Q: What chemical problem does this site pose?

A: The target, prephenate dehydrogenase from Alteromonadaceae (possibly just one domain), offers a mostly helical surface where small and branched hydrophobic side chains lie among amides and glutamates. A binder has to cover the nonpolar patches without stranding the polar groups away from water. All structures and binding outcomes here come from computational prediction, with no experimental measurement.

Q: The target sequence is: MLNILENIRQNLALAYEKAQECDQILDQLQQNGQGKFSAIFTDGFVTQATRFKPYVEEIAQDFYPYTQLSEAQQQQIEPQVLAAIVVKLEKVFSTQAKFQQSVSEAE

The starting nanobody is: QVQLVESGGGLVQAGGSLRLSCAASGIGDNLNFMGWYRQAPGKERELVAGIYWSLGIPYYADSVKGRFTISRDNAKNTVYLQMNSLKPEDTAVYYCAAIDRDNIDTLYWGQGTQVTVSS

Predicted structure:
Amino acid sequence: MLNILENIRQNLALAYEKAQECDQILDQLQQNGQGKFSAIFTDGFVTQATRFKPYVEEIAQDFYPYTQLSEAQQQQIEPQVLAAIVVKLEKVFSTQAKFQQSVSEAE
Amino acid sequence: QVQLVESGGGLVQAGGSLRLSCAASGIGDNLNFMGWYRQAPGKERELVAGIYWSLGIPYYADSVKGRFTISRDNAKNTVYLQMNSLKPEDTAVYYCAAIDRDNIDTLYWGQGTQVTVSS
């Protein structure tokens, strides 16, 4: 069974890849004078940004302390702690998917 | 109102197997985590296994790795615990637990189901 921290790390890597894709589209839209640009998330994050990458970086910052723990300490992490990180990941993935769908439908 | 309904407990000989299920209602699409805690007499309730719902990330306590398998049915908001190679020390009340993504500091609890492993 994969270590739960390694699973979260893999999902963070995927979120970064999707953020690059979405942010390239957002850059292109802004260059073309299309759309209005406000913070992507109004709730659930400290970060306020018009791109996805800063939000994924916030999740990475939240996750980083747990990667610094010893193996024994990692076994003591309570599920509520990791649930908070997973909630942020879920929000990012969901919004990336909705954004990519909306761009596809506008074509 | 979130409700968790467990089933599948019972009496089994050491080396045997049981399968627990827990269905969540009243949580809709907000389910973030479902899992199983257990509590033996005179001991603290401990997390045994769980799954982070939308991403499908499982967790297992070291004492059950390789013997227990957690799985889910997304459409039914239902989690399953397959317990193999049961030992007398697995004897406990098993409680289903869930986390709502909108209230992550609070665990919702089932009523518990007794698992008894005889030697």
């Amino acid at each position: 069974m994969l270590n739960i921290l390694e699973n979260i790390r893999q999902n963070l890597a995927l979120a970064y890849e999707k953020a690059q894709e979405c942010d390239q589209i957002l850059d292109q839209l802004q260059q073309n004078g299309q759309g209005k640009f406000s913070a992507i998330f109004t709730d659930g994050f400290v970060t306020q940004a018009t791109r996805f990458k800063p939000y994924v970086e916030e999740i990475a910052q939240d996750f980083y302390p747990y990667t610094q723990l010893s193996e024994a300490q990692q076994q003591q992490i309570e599920p509520q702690v990791l649930a908070a990180i997973v909630v942020k990941l879920e929000k990012v993935f969901s919004t990336q998917a909705k954004f990519q769908q909306s761009v596809s439908e506008a074509e | 109102q979130v409700q968790l309904v467990e089933s599948g407990g019972g009496l089994v000989q050491a080396g045997g197997s049981l399968r627990l299920s827990c269905a969540a209602s009243g949580i809709g699409d907000n389910l973030n985590f479902m899992g199983w805690y257990r509590q033996a007499p005179g001991k603290e309730r401990e997390l045994v296994a769980g799954i982070y719902w939308s991403l499908g990330i499982p967790y297992y306590a070291d004492s059950v790795k390789g013997r227990f398998t957690i799985s889910r049915d997304n459409a039914k908001n239902t989690v399953y615990l397959q317990m193999n190679s049961l030992k007398p020390e697995d004897t406990a009340v098993y409680y289903c637990a869930a986390i709502d993504r909108d209230n992550i500091d609070t665990l919702y609890w089932g009523q518990g189901t007794q698992v008894t492993v005889s030697s």

Numbering sequentially along each chain, without an antibody scheme, how do they meet?

A: The nanobody's CDR2 lies across target I4, N7 and the stretch from P79 to E90. CDR1 touches P79, while CDR3 contacts Q80 and A84 and forms a salt bridge from its R101 to target E90.

Q: The first mutant is S54W, in CDR2. What happens?

A: Predicted binding is much stronger, making this the running best. Serine hydrogen-bonded to target E90. Tryptophan gives up that bond but spreads over N11, V86, L89, E90 and F93, probably burying a nonpolar patch that serine was too small to cover.

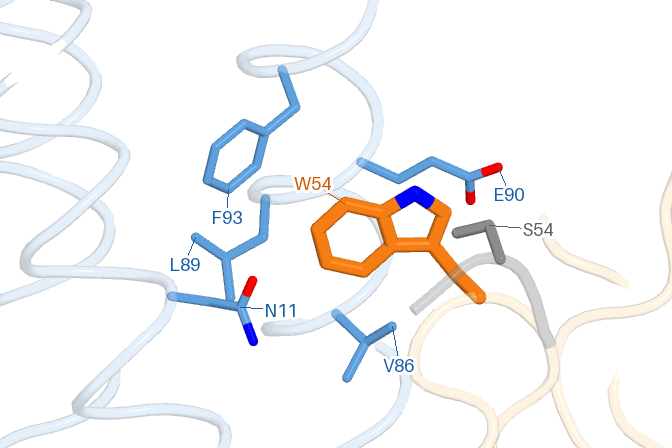
S54W beside target N11, V86, L89, E90 and F93, with the old side chain gray, the new one orange and target residues blue. Here and below, any dashes link polar atoms that lie close in one sampled model; the text counts only contacts that most of the models share.

Q: What about adding F33W in CDR1 and D105K in CDR3?

A: The pair is predicted to be beneficial, and both replacements join the running best. The larger ring at 33 still rests on target P79, and binder Y52 regains a contact with V86 that S54W had cost. Position 105 only grazes Q80 with either charge. Neither replacement can be credited alone.

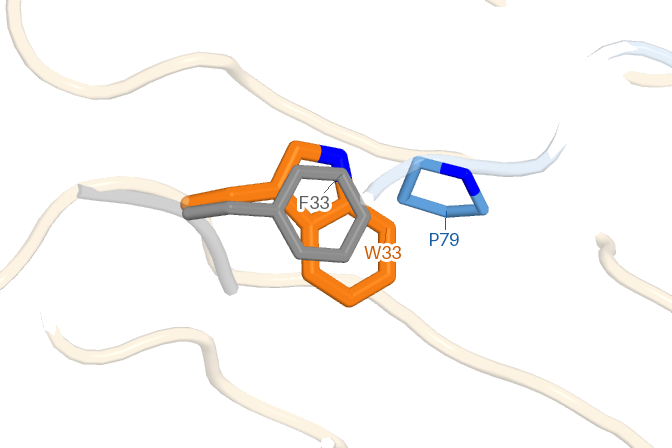
F33W with target P79.

Q: And W33K with I57G, in CDR2?

A: This is expected to be a far weaker binder, and it cannot be placed reliably on the target. W33 covered target P79, and I57 lay against I4 and N7. Removing both hydrophobic supports is a plausible cause, though their shares are unknown.

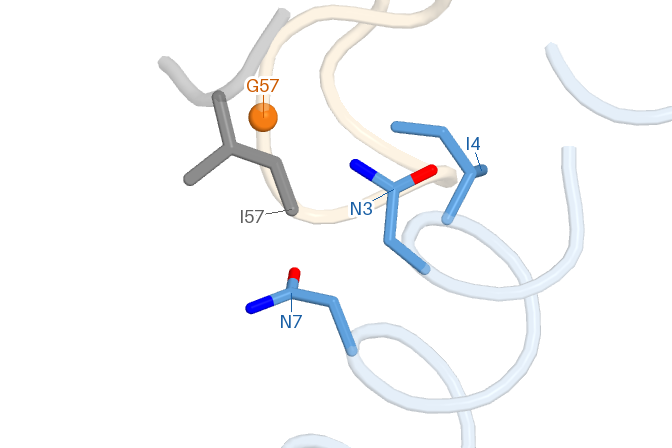
I57G, laid onto the earlier design's pose, with target N3, I4 and N7.

Q: How do P58L in CDR2 and L107F in CDR3 fare?

A: The modelled interface deteriorates sharply. The backbone hydrogen bond from binder P58 to target N3 disappears, and leucine merely brushes I4. F107 keeps Q80 and adds P79, but binder W54 loses N11, V86 and L89. CDR2 may have shifted, though either replacement could be responsible.

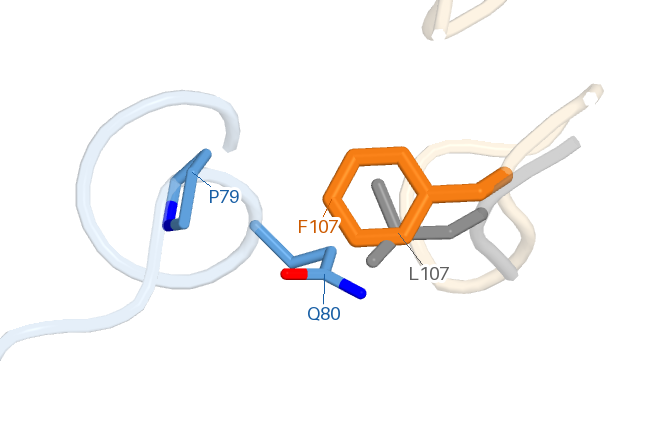
L107F with target P79 and Q80.

Q: What of Y59N in CDR2 with K105R?

A: Predicted binding is weaker. Tyrosine lay against target M1 and I4, whereas asparagine hardly reaches M1. Arginine, like lysine, only skims Q80. The lost ring seems the likelier cause, but it is not isolated.

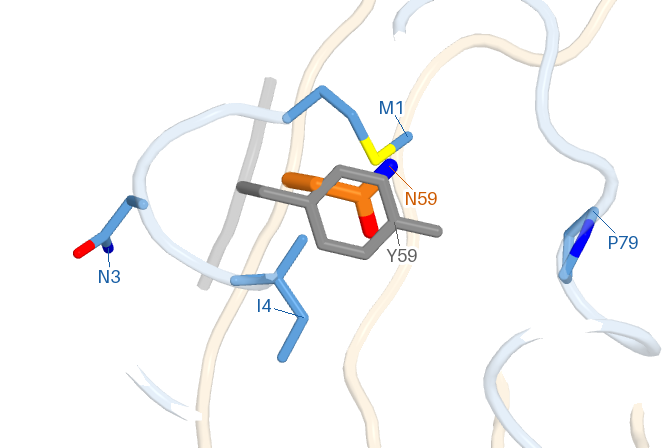
Y59N with target M1, N3, I4 and P79.

Q: What does L55R do in CDR2?

A: It is predicted to weaken binding. Leucine's contact with target V86 gives way to a hydrogen bond with N11, and binder Y52 loses P79. An exposed hydrogen bond, competing with water, probably repays little of the lost packing.

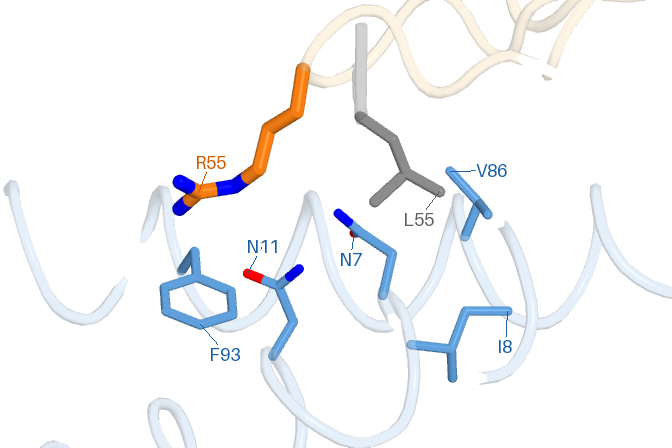
L55R with target N7, I8, N11, V86 and F93.

Q: Suppose W33Q is combined with P58S?

A: The combination is predicted to be strongly deleterious. Glutamine still touches target P79 and even hydrogen-bonds to its backbone. Serine, however, loses proline's backbone bond to N3, and binder W54 comes off N11 and V86. The damage cannot be divided between the two replacements.

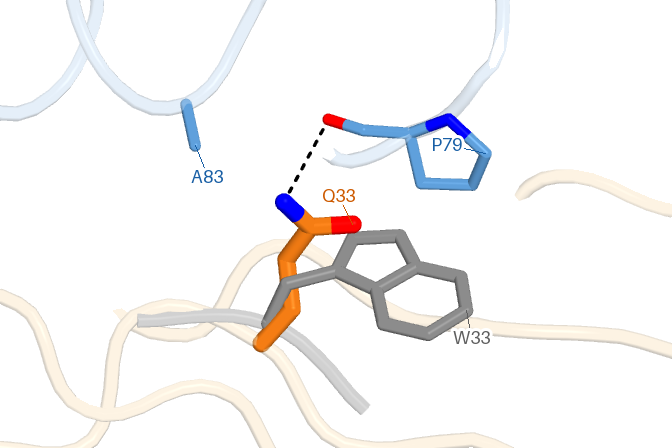
W33Q with target P79 and A83.

Q: What comes of I99M, in CDR3?

A: Predicted binding is much weaker. Methionine touches the same target residues, P79, Q80 and A83, so its own contacts do not explain this. Elsewhere, binder N32 loses A83, and W54 loses N11 and V86. The stiffer, branched isoleucine may help hold the loops in register.

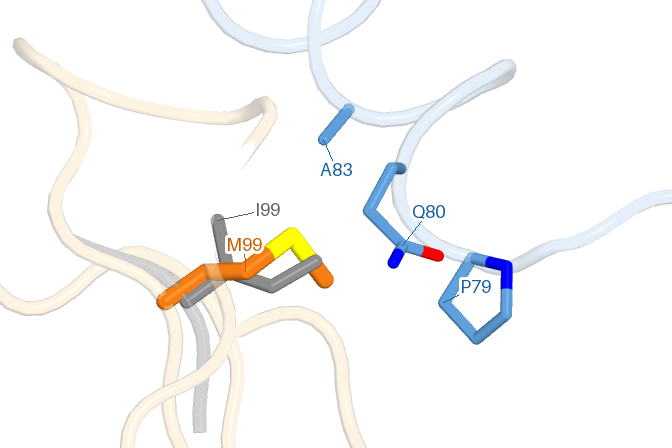
I99M with target P79, Q80 and A83.

Q: And I104L, further along CDR3?

A: This mutant is expected to be a weaker binder. Isoleucine touched target A84, and leucine adds A83 and V87. Yet binder W54 loses N11 and V86, and Y59 loses I4, so the local gain may come at the expense of CDR2's fit.

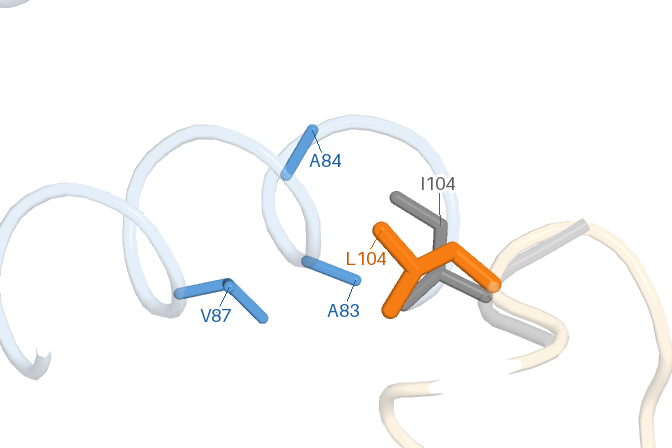
I104L with target A83, A84 and V87.

Q: What if I104L comes with K105E?

A: Together they are predicted to weaken binding greatly. Leucine makes the same contacts as it did alone, and binder W54 again loses target N11 and V86. Framework Y37 gains a hydrogen bond to target E78. The drop exceeds that of I104L alone, suggesting that negative charge at 105 is unfavorable here, although glutamate scarcely meets Q80.

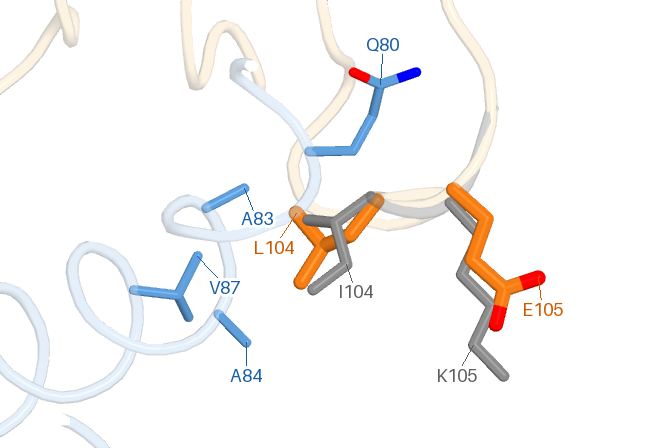
I104L and K105E with target Q80, A83, A84 and V87.

Q: How does W54K compare with the running best?

A: The modelled interface deteriorates. Lysine keeps only target E90, giving up N11, V86, L89 and F93. Even beside a glutamate, a positive charge apparently cannot substitute for a broad ring.

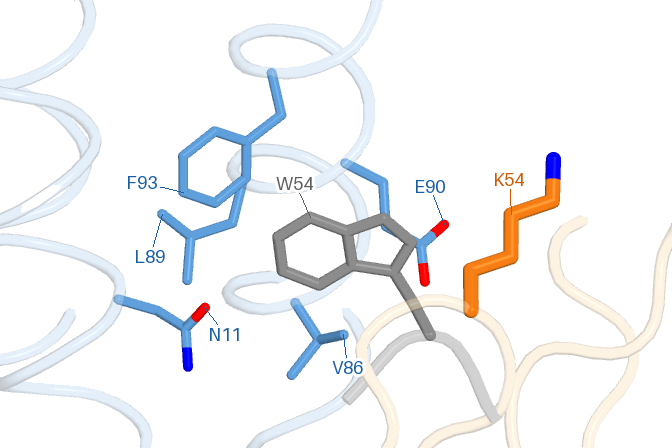
W54K with target N11, V86, L89, E90 and F93.

Q: What about Y52W, in CDR2?

A: It is predicted to be highly deleterious. Tryptophan touches the same target residues, I4, P79, L82, A83 and V86, but lacks tyrosine's hydrogen bond to the P79 backbone. Binder W54 also loses N11 and V86, perhaps because the bulkier ring displaces the loop.

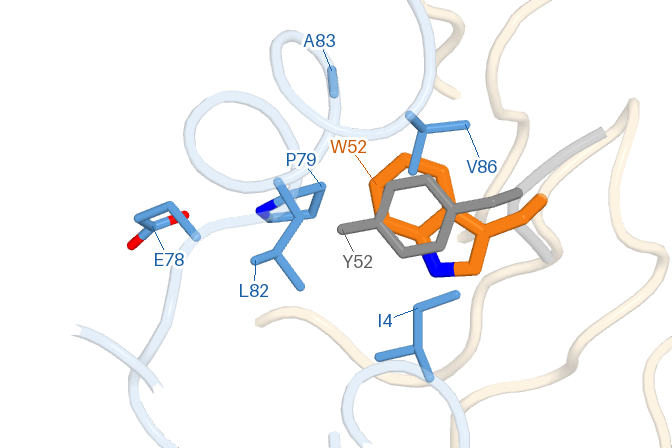
Y52W with target I4, E78, P79, L82, A83 and V86.

Q: And I57Y?

A: It is predicted to be neutral, so the running best keeps isoleucine. Tyrosine retains target I4 and N7 and adds N3, while binder W54 loses N11 and Y59 loses I4. These shifts may roughly cancel.

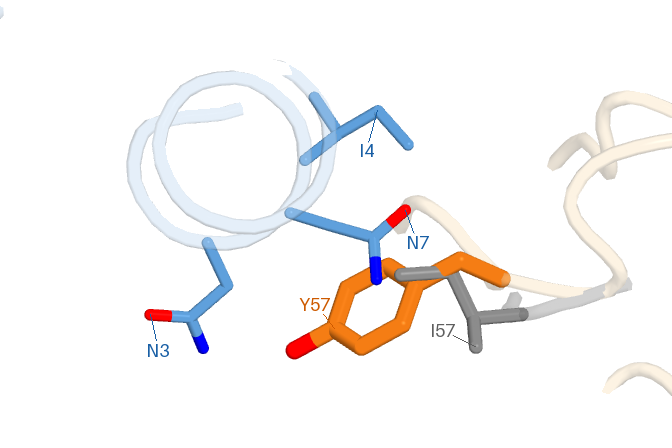
I57Y with target N3, I4 and N7.

Q: What happens with Y52N?

A: Predicted binding is far weaker. Asparagine reaches only target V86, losing I4, P79, L82, A83 and the backbone hydrogen bond. Taken with Y52W, this suggests that the position needs both tyrosine's size and its hydroxyl.

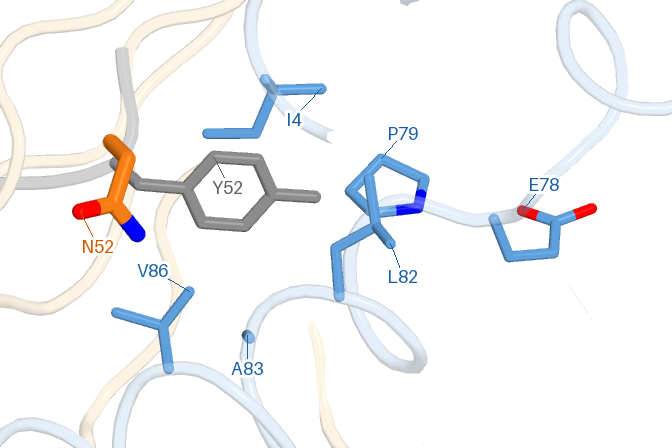
Y52N with target I4, E78, P79, L82, A83 and V86.

Q: What does P58H do?

A: It is predicted to weaken binding severely. The backbone bond to target N3 goes, histidine only grazes I4 and N7, and binder W54 loses N11 and V86. Leucine and serine lost that bond too, so proline's constrained backbone probably sets the loop's shape.

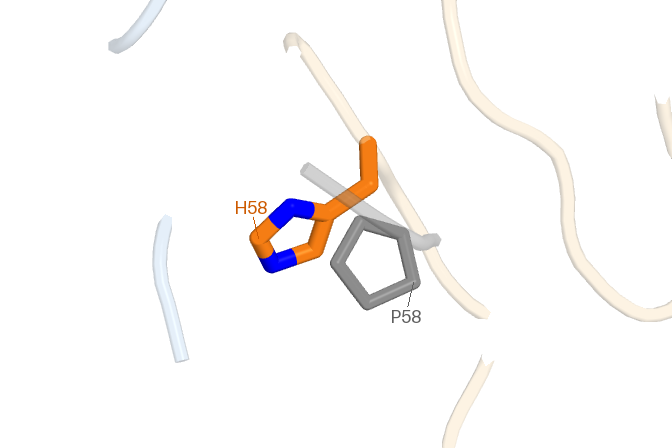
P58H, with no target residue close enough to be drawn.

Q: And D100S, in CDR3?

A: The modelled interface improves, and this becomes the running best. Neither residue touches the target steadily, but neighboring binder R101 gains a contact with target V87. Removing the adjacent negative charge may free that arginine to settle, though the contacts leave the cause uncertain.

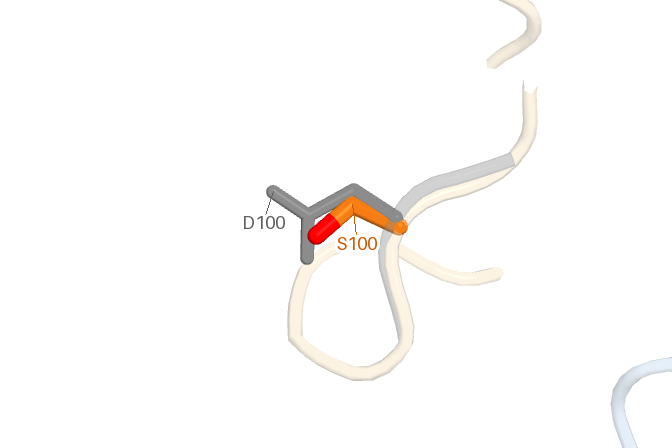
D100S, with no target residue close enough to be drawn.

Q: Which design is best overall?

A: The one carrying F33W, S54W, D100S and D105K. It is expected to be a much stronger binder than the start, and its interface is modelled with confidence.

Its sequence is: QVQLVESGGGLVQAGGSLRLSCAASGIGDNLNWMGWYRQAPGKERELVAGIYWWLGIPYYADSVKGRFTISRDNAKNTVYLQMNSLKPEDTAVYYCAAISRDNIKTLYWGQGTQVTVSS

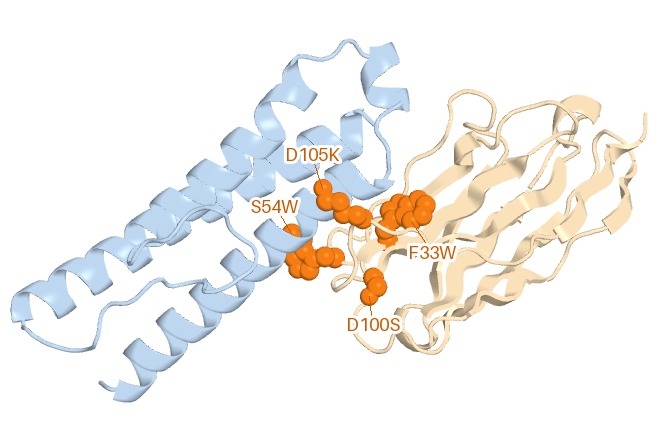
The whole final complex, with the target pale blue, the binder pale orange and side chains that differ from the start as orange spheres.

Q: So what does this target want from a binder?

A: The predictions favor a well-shaped hydrophobic CDR2. That means tryptophan at 54 over target V86, L89 and F93, tyrosine at 52 bonded to the P79 backbone, leucine at 55 on V86, and proline at 58. Position 57 accepts isoleucine or tyrosine. Aromatic rings at 33 and 59, covering target P79 and M1/I4, also appear useful, though they were changed only in pairs.

In CDR3, the predictions favor isoleucine at 99 and 104, and no acidic side chain at 100 or, less certainly, 105. The unvaried R101 keeps its salt bridge to target E90. They disfavor trading nonpolar packing for a charge or a lone hydrogen bond, and even conservative replacements that pull W54 off its patch.